The target is an AcrR family transcriptional regulator from Amycolatopsis.

Target sequence: MPPETRKRAPAMAPDDRRRMIVRTVLPLVVEHGREVTTAQIARAAGIGEGTIFRVFRDKDELFDACVEAALDPAEALEMIGEIPGELALEKRLLEAVEALTAHLQRMGAAMAAVWKGRPRPEEARNRKSVTGDSRRESYDAMHSAVRELFVPDAARLRLPVDKAAALFLTMLFAQSRPMPGSPGAAEMIDVFLHGAVRE

Starting nanobody, numbered sequentially along the chain: QWQLVESGGGLVQAGGSLRLSCTASGFLSDDYIVGWYRQTAGNEREWVAFIFLDIVTGYADSVKGRFTISRDNAKNTVYLQMNSLKPEDTAVYYCAAGRIGSGRRSWGQGTPVTVSS

Here is the predicted structure of the unmutated complex.
Amino acid sequence: MPPETRKRAPAMAPDDRRRMIVRTVLPLVVEHGREVTTAQIARAAGIGEGTIFRVFRDKDELFDACVEAALDPAEALEMIGEIPGELALEKRLLEAVEALTAHLQRMGAAMAAVWKGRPRPEEARNRKSVTGDSRRESYDAMHSAVRELFVPDAARLRLPVDKAAALFLTMLFAQSRPMPGSPGAAEMIDVFLHGAVRE
Amino acid sequence: QWQLVESGGGLVQAGGSLRLSCTASGFLSDDYIVGWYRQTAGNEREWVAFIFLDIVTGYADSVKGRFTISRDNAKNTVYLQMNSLKPEDTAVYYCAAGRIGSGRRSWGQGTPVTVSS
């Protein structure tokens, strides 16, 4: 029997199909690690297994793409950009923490999935994953998004908006490695705002 | 050729704490993941924890809440703080590092940890 159905998805540009497959596969990788099968991927994505291998050379290339997608904060930044400006600053910051924490958890889960598997030698042709600037670019994007959350209250801040956003991100990132007795997100934001906002 | 060197292993009583260190002989760039595995006799190496970008961490379920991984870039060193140790944590602990997007790992020689009851 042919593996394709007559109701397959409309044709996509190659980059769009690649991104769609990665977006679909990333949760499966988080759940199953490197044991996820191409049949599971095909079923989840609503495509034939042959379509996967027209886009990706092999499963290792697909996993590399999943790791790179997990590093990309774009979804979290989109969620932050959609936070209504009319909400109180405390509420806007709480929603931003939720989005950024979800992103950090997704990154952690993807990395854990990769690290559970046995290491394999890097292929000679797979040299493009190294960029010294990815961390700075991600930080700059997060800082810009969080900065905009402070802009409506700029006149009330004790710090310039850029510094308030940088301090807030520093405190948020520290929460990814909590010490015993560390405050929760709401407590952290409350203390931050009582120091950062003029009476 | 750069190497990973573990230190800080030893004998400790159950409920105690120990801090393992992993120092790289060469510079580890921001695109490296660093982590810890452990191995008991007759078993495969078991993943314990990793750190990436100083803020992205992951832990095996068996150590969550008890172990904390951290990184000191000035010393080119990654730490594993192990609290509330149990006899089940007895193993040889190995540091590992690899570039993001690579399946390859560089391994240390291992540092033995014994937790007595």

All structures and outcomes described here are computed predictions, and no binding has been measured.

Trial 1 makes F50M+I100Q on the binder, and predicted binding is about level with the starting design. Phe50 in CDR2 rests against the target's Gly108, Met111 and Ala112, and methionine gives up Ala112. Ile100 in CDR3 meets the target's hydrophobic Val67, Leu71 and Met111, of which the polar glutamine keeps only Leu71. The lost contacts appear to matter little in this setting, and the starting design remains the parent sequence.

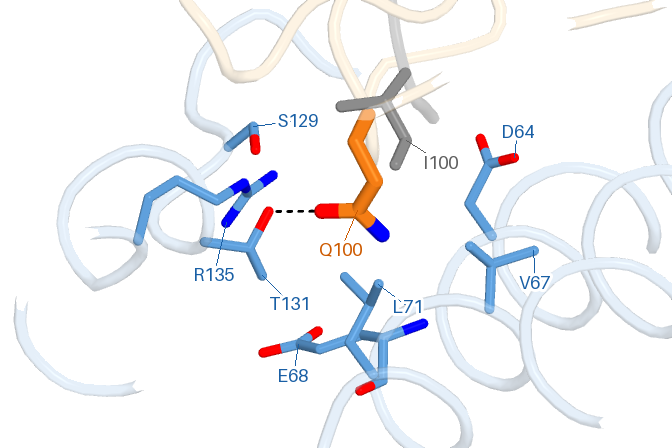
I100Q with target residues including Val67, Glu68 and Leu71; the old side chain is gray, the new one orange and the target's residues blue. Only one of the repeated predictions is pictured each time, with dashes for its possible hydrogen bonds; only those that persist from model to model count as bonds in the text.

With I33M+I100H in trial 2, the binder is predicted to bind much as before. Methionine at CDR1 position 33 covers the target's Met111 and Trp115 as isoleucine does. His100 keeps the target's Val67 and Leu71 but loses Met111, while the binder's Asp30 gains a hydrogen bond to the backbone of target Arg135. Small gains and losses may cancel, and neither change is kept.

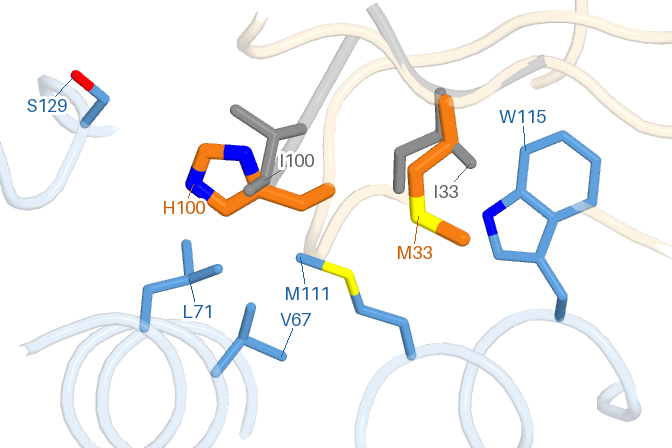
I33M+I100H with the target's Val67, Leu71, Met111 and Trp115.

The computed verdict on G98A, trial 3, is far better. Gly98 in CDR3 only grazes the target's Trp115, and alanine has no steady partner at all, but the binder settles into a different pose. Its Ala49 backbone now hydrogen bonds to Trp115, its Phe50 meets that same ring, and its Arg105 bonds to the backbone of target Val114. In exchange, Phe50 leaves target Gly108, Arg105 stops leaning on Trp115, and the binder's Trp107 leaves target Pro119. Alanine allows fewer backbone conformations than glycine, so it may act indirectly, steadying the base of CDR3 in a shape that suits Trp115. G98A enters the parent sequence.

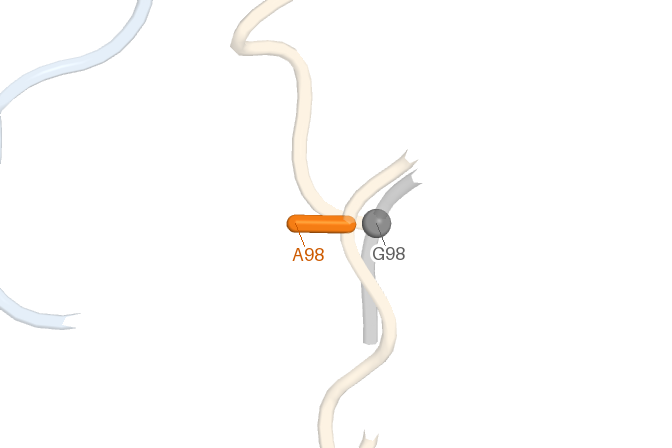
G98A, with no target residue close enough to be drawn.

Trial 4 places F52L on the binder, and predicted binding falls below that of the parent sequence. Phe52 in CDR2 spans the target's Leu71, Met107 and Met111, whereas leucine merely brushes the methionines. The pose shifts, costing the hydrogen bonds from binder Ala49 to target Trp115 and from binder Asp54 to target Arg177, along with the contact of binder Ile100 with Met111. A salt bridge from binder Glu44 to target Arg118 does not compensate. This hydrophobic patch seems to need the reach of the aromatic ring, and Phe52 stays.

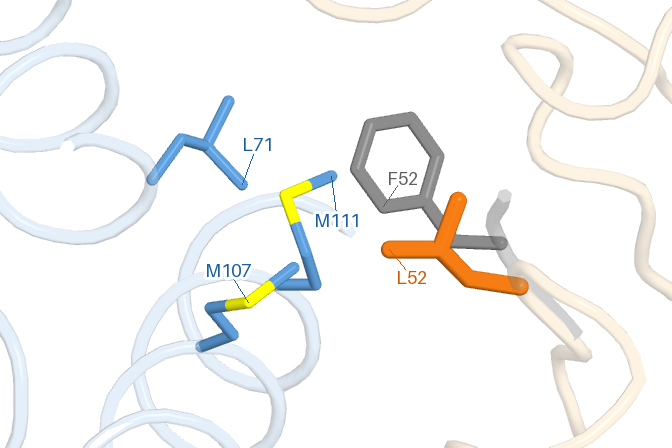
F52L with the target's Leu71, Met107 and Met111.

Carrying D30N in trial 5, the binder is expected to bind less readily. Aspartate and asparagine at this CDR1 position both lie against the target's Arg135, but the pose moves: the binder's Thr57 comes to rest on target Arg177, and its Asp54 loses the backbone hydrogen bond to that residue. Since the side chains are nearly alike in shape, a plausible cause is the removal of negative charge beside an arginine. The change is dropped.

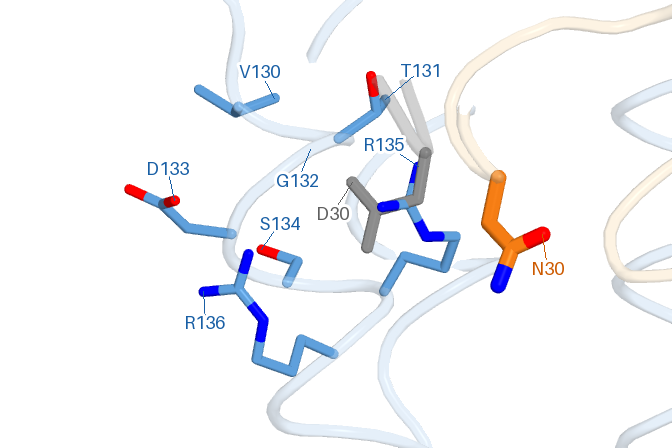
D30N with the target segment from Val130 to Arg136.

In a word, the prediction for I100V, trial 6, is worse. Valine keeps isoleucine's contact with the target's Met111 and adds target Thr131, which the binder's Phe52 also reaches. However, the backbones of binder Ala49 and Asp54 lose their hydrogen bonds to target Trp115 and Arg177. The local contacts do not explain the decline, which may reflect a subtler difference in how the binder sits. Ile100 is retained.

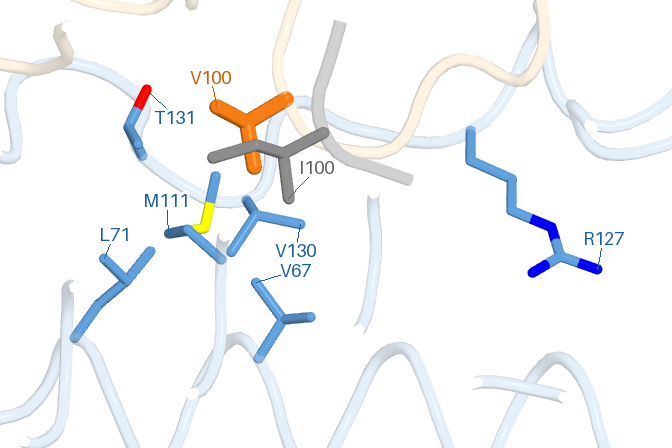
I100V with target residues including Val67, Leu71, Met111 and Thr131.

Trial 7 puts G35Y on the binder, and predicted binding drops far below the parent sequence. Gly35 in CDR1 sits at the very edge of the target's Trp115. The tyrosine variant cannot be placed reliably on the target, so there are no new contacts to read. A reasonable inference is that glycine leaves room for the tryptophan and a large ring takes that room away. Gly35 stays.

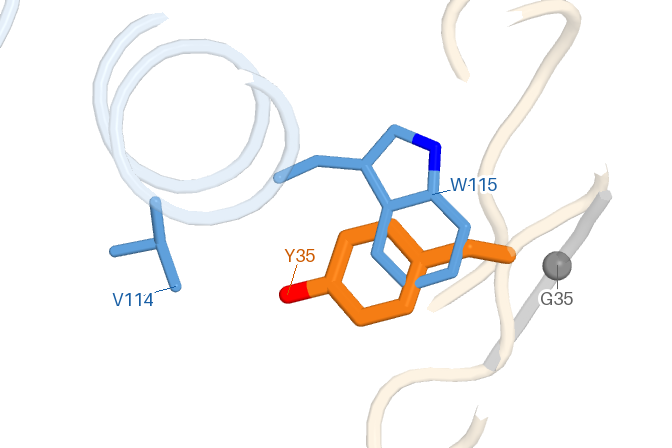
G35Y laid onto the pose of the parent sequence, with the target's Val114 and Trp115.

With V56K in trial 8, the binder is predicted to bind far less readily. Val56 in CDR2 lies against the target's Met107, and with lysine no dependable arrangement of the complex emerges. Burying a long, charged side chain against a nonpolar stretch of helix is probably too costly. The change is discarded.

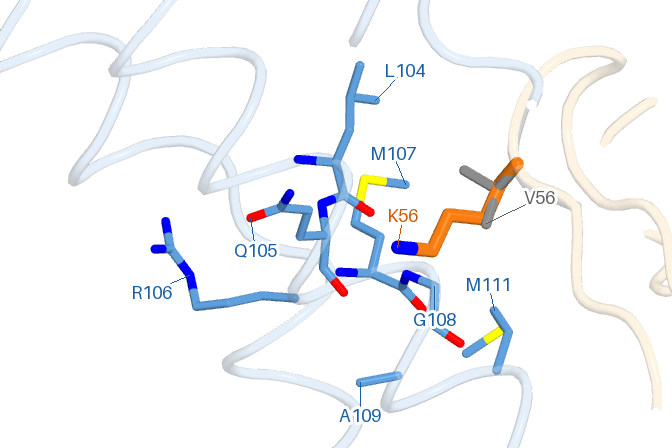
V56K laid onto the pose of the parent sequence, with target residues including Leu104, Met107 and Gly108.

R104K, trial 9, is best summed up as neutral in the prediction. Arginine and lysine at this CDR3 position each make only glancing contact with the target's Glu122. The positive charge is conserved and little is at stake here in this pose, which may explain the tolerance. The parent sequence keeps Arg104.

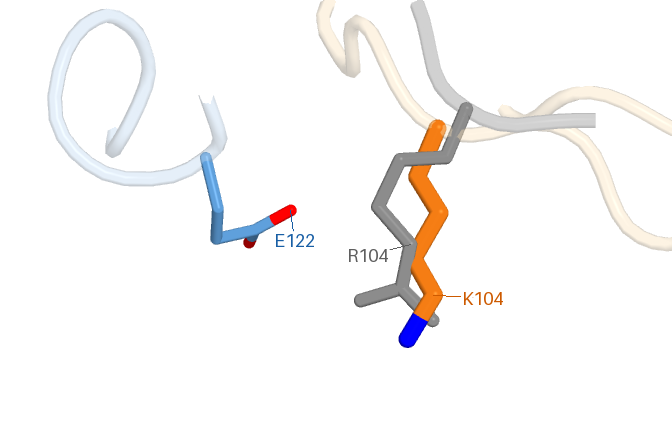
R104K with the target's Glu122.

Trial 10 makes V34L on the binder, and predicted binding rises above the parent sequence. Leucine, like valine, has only marginal contact with the target's Trp115, and the gains appear elsewhere. The binder's Ile33 reaches target Val114, its Ala98 closes onto Trp115, and its Arg104 forms a salt bridge with target Glu122. This CDR1 side chain usually points into a nanobody's core, so the larger leucine may adjust the loops from within. V34L is carried forward.

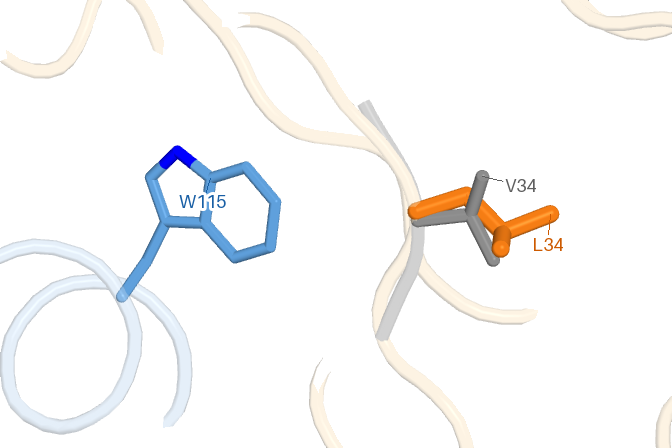
V34L with the target's Trp115.

Bearing I33Y+I55Y in trial 11, the binder is expected to bind far less readily. Tyr33 keeps the target's Met111 and Trp115 but loses Val114. In CDR2, Tyr55 preserves isoleucine's contacts with the target's Leu104 and Phe173 and its backbone hydrogen bond to Ser176. Although the binder's Trp47 gains target Ala112, its Phe52 leaves Met111, and its Asp54 and Arg105 lose hydrogen bonds to target Arg177 and Gly117. The bulkier rings may wedge the surfaces apart, but their separate effects are unknown. Neither is kept.

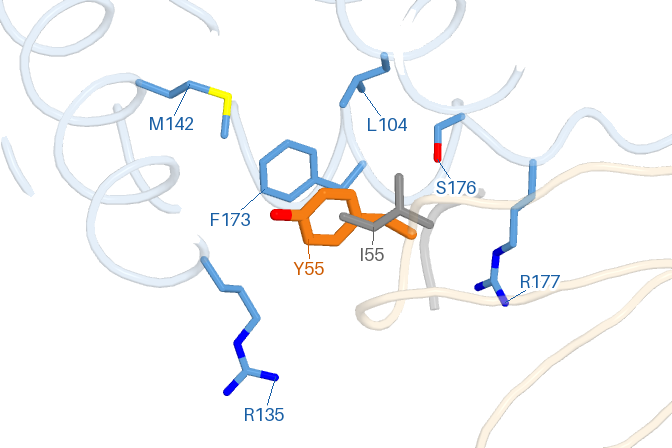
I55Y with target residues including Leu104, Phe173, Ser176 and Arg177.

For R105A, trial 12, the computed verdict is far worse. Arg105 in CDR3 hydrogen bonds to the target backbone at Val114, Trp115 and Gly117 and lies along Pro119. With alanine, the binder finds no reliable placement. The end of a helix exposes carbonyl oxygens that suit a guanidinium group well, and a methyl group cannot serve them, so the change probably removes an anchor. Arg105 stays.

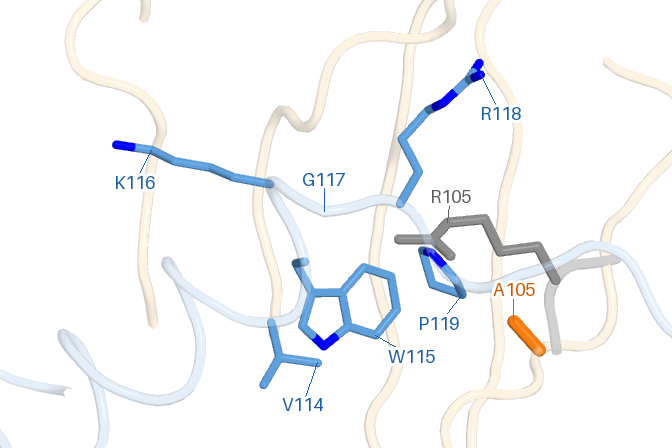
R105A with the target segment from Val114 to Pro119.

Trial 13 introduces I33Y+R99Y, and predicted binding is far below the parent sequence. Tyr33 stays on the target's Met111 and Trp115 and even hydrogen bonds to the latter, but again loses Val114. In CDR3, Arg99 has no steady partner, and Tyr99 only skims the target's Arg127 and Lys128. The binder's Phe52 and Ile100 both lose hold of Met111. Suspicion falls on Tyr33, which is shared with trial 11, although it is never tested alone. Both changes are dropped.

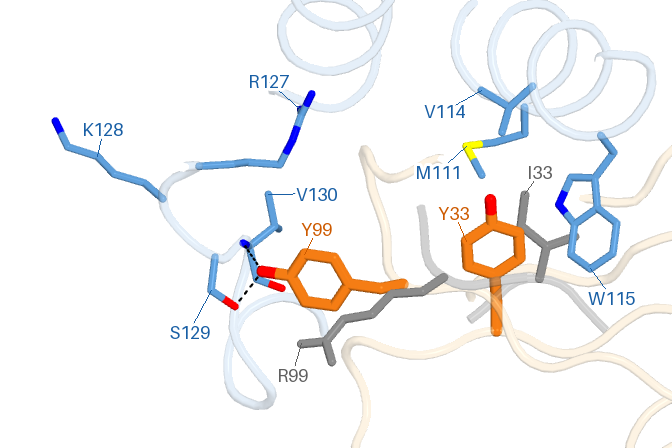
I33Y+R99Y with target residues including Met111, Val114, Trp115, Arg127 and Lys128.

With V56I+R99W in trial 14, the binder is predicted to bind more readily. Val56 touches the target's Met107 and Gly108, while the longer isoleucine keeps Met107 and trades Gly108 for Leu104, still a nonpolar match to this helix. Trp99 replaces an unengaged arginine and makes only faint contact with the target's Val114 and Glu122. These modest differences do not reveal which change is responsible. Both enter the parent sequence.

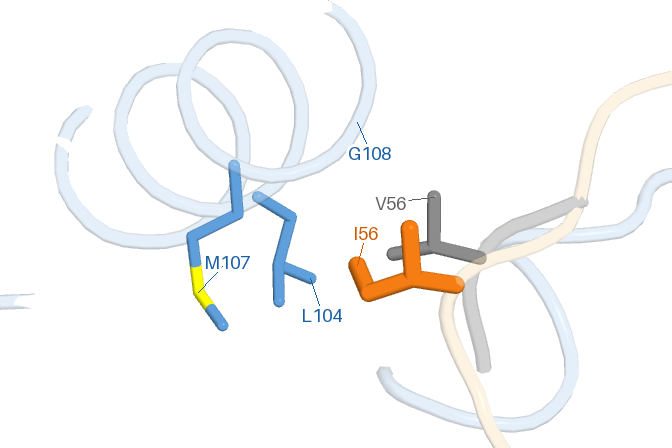
V56I with the target's Leu104, Met107 and Gly108.

In a word, I56V+G101Y, trial 15, is predicted to be better. The restored Val56 meets the target's Leu104, Met107 and Gly108. Gly101 in CDR3 only hovers near the target's Arg34, Asp64, Arg120 and Val130, whereas tyrosine lies across target Asp64, Val67 and Glu68 and hydrogen bonds to Glu68. The binder's Ile100 loses target Val130. A ring bearing a hydroxyl suits this partly nonpolar, partly acidic helix face, making Tyr101 the likelier contributor, though the trial does not isolate it. Both changes are carried forward.

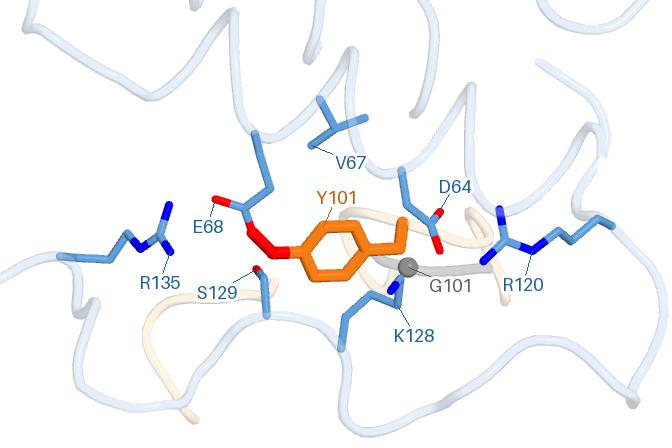
G101Y with target residues including Asp64, Val67, Glu68 and Arg120.

Trial 16 makes Y101L+G103R on the binder, and predicted binding is down from the parent sequence. Leu101 covers the same target residues as tyrosine, but loses the hydrogen bond to Glu68 while its backbone gains one to target Arg125. Gly103 scarcely reaches the target's Val114 and Pro119. Arginine there forms a salt bridge with target Asp60, yet presses against the like charges of target Arg34 and Arg120, and takes over the backbone hydrogen bond to Arg120 from the binder's Ser102. New contacts from binder Asp31, Trp99 and Arg105 to target Val130, Arg127 and Val114, respectively, do not rescue the design. Charge repulsion, the loss of the tyrosine or both may be responsible, and neither change is kept.

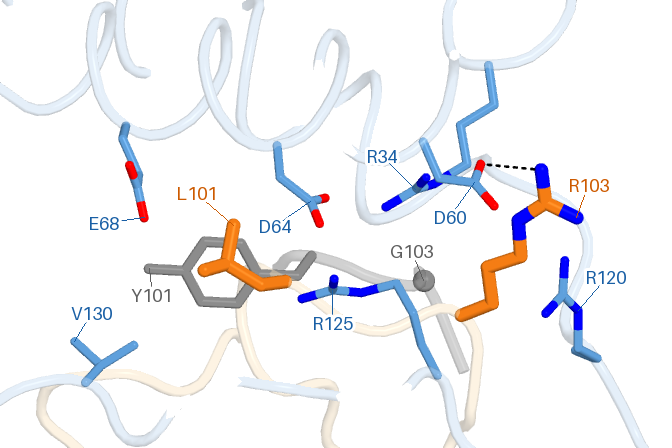
Y101L+G103R with target residues including Arg34, Asp60, Glu68, Arg120 and Arg125.

Carrying D54G in trial 17, the binder is expected to bind about as before. Asp54 in CDR2 holds the target's Arg177 through a salt bridge and a backbone hydrogen bond, and glycine retains only a passing contact. Such polar pairs often yield little net benefit because water competes for them. The result also suggests that losing this hydrogen bond is not by itself the cause of the earlier declines. The parent sequence is unchanged.

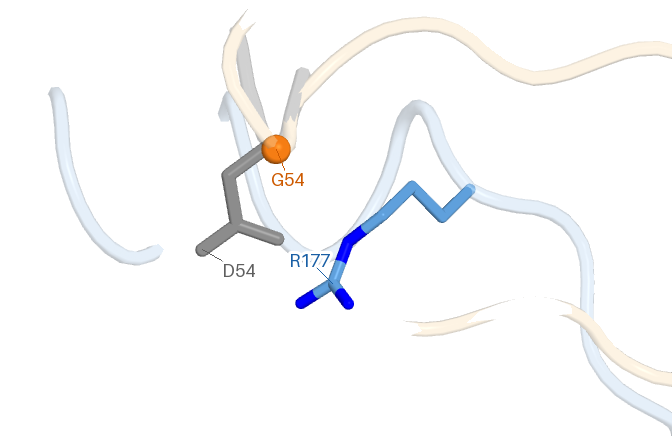
D54G with the target's Arg177.

The best design overall comes from trial 15 and differs from the start by V34L+G98A+R99W+G101Y. It is predicted to bind far better than the starting design, and its interface is modelled with confidence.

Final sequence: QWQLVESGGGLVQAGGSLRLSCTASGFLSDDYILGWYRQTAGNEREWVAFIFLDIVTGYADSVKGRFTISRDNAKNTVYLQMNSLKPEDTAVYYCAAAWIYSGRRSWGQGTPVTVSS

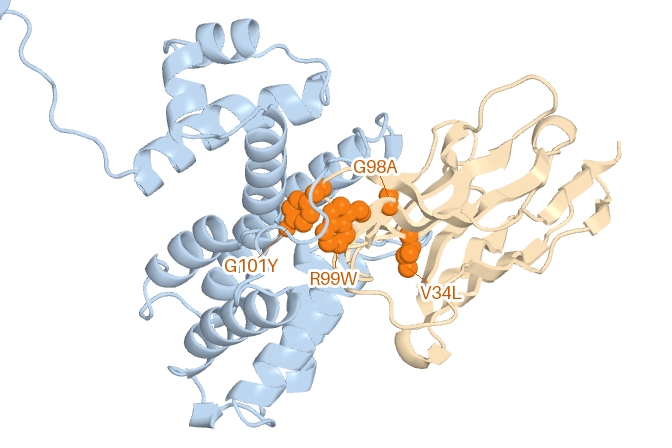
The whole final complex, with the target pale blue, the binder pale orange and the side chains that differ from the start as orange spheres.

The predictions favor a binder that encloses the target's Trp115 and covers the hydrophobic helix face leading up to it. On the binder, Ile33, Tyr37, Trp47 and Phe50 surround the tryptophan, with glycine at 35 and alanine at 98 close by and leucine at 34 probably supporting the loops. The binder's aromatic Phe52 and aliphatic Ile55, Val56 and Ile100 cover the surface formed by the target's Val67, Leu71, Leu104, Met107, Met111 and Phe173.

Around this core, the predictions favor a binder with arginine at 105 to engage the target backbone and an acidic residue at 30 beside target Arg135. Tyr101, facing target Glu68, and Trp99 belong to the best combination, though neither is tested alone. Binder position 54 tolerates glycine, and 104 tolerates lysine at least before its salt bridge forms. The changes to avoid are bulk at 35, lysine at 56, smaller aliphatic side chains at 52 or 100, and removal of the charged groups at 30 or 105. On the less direct evidence of paired changes, the predictions also disfavor tyrosine at 33, possibly at 55, and a positive charge at 103 beside the target's arginines.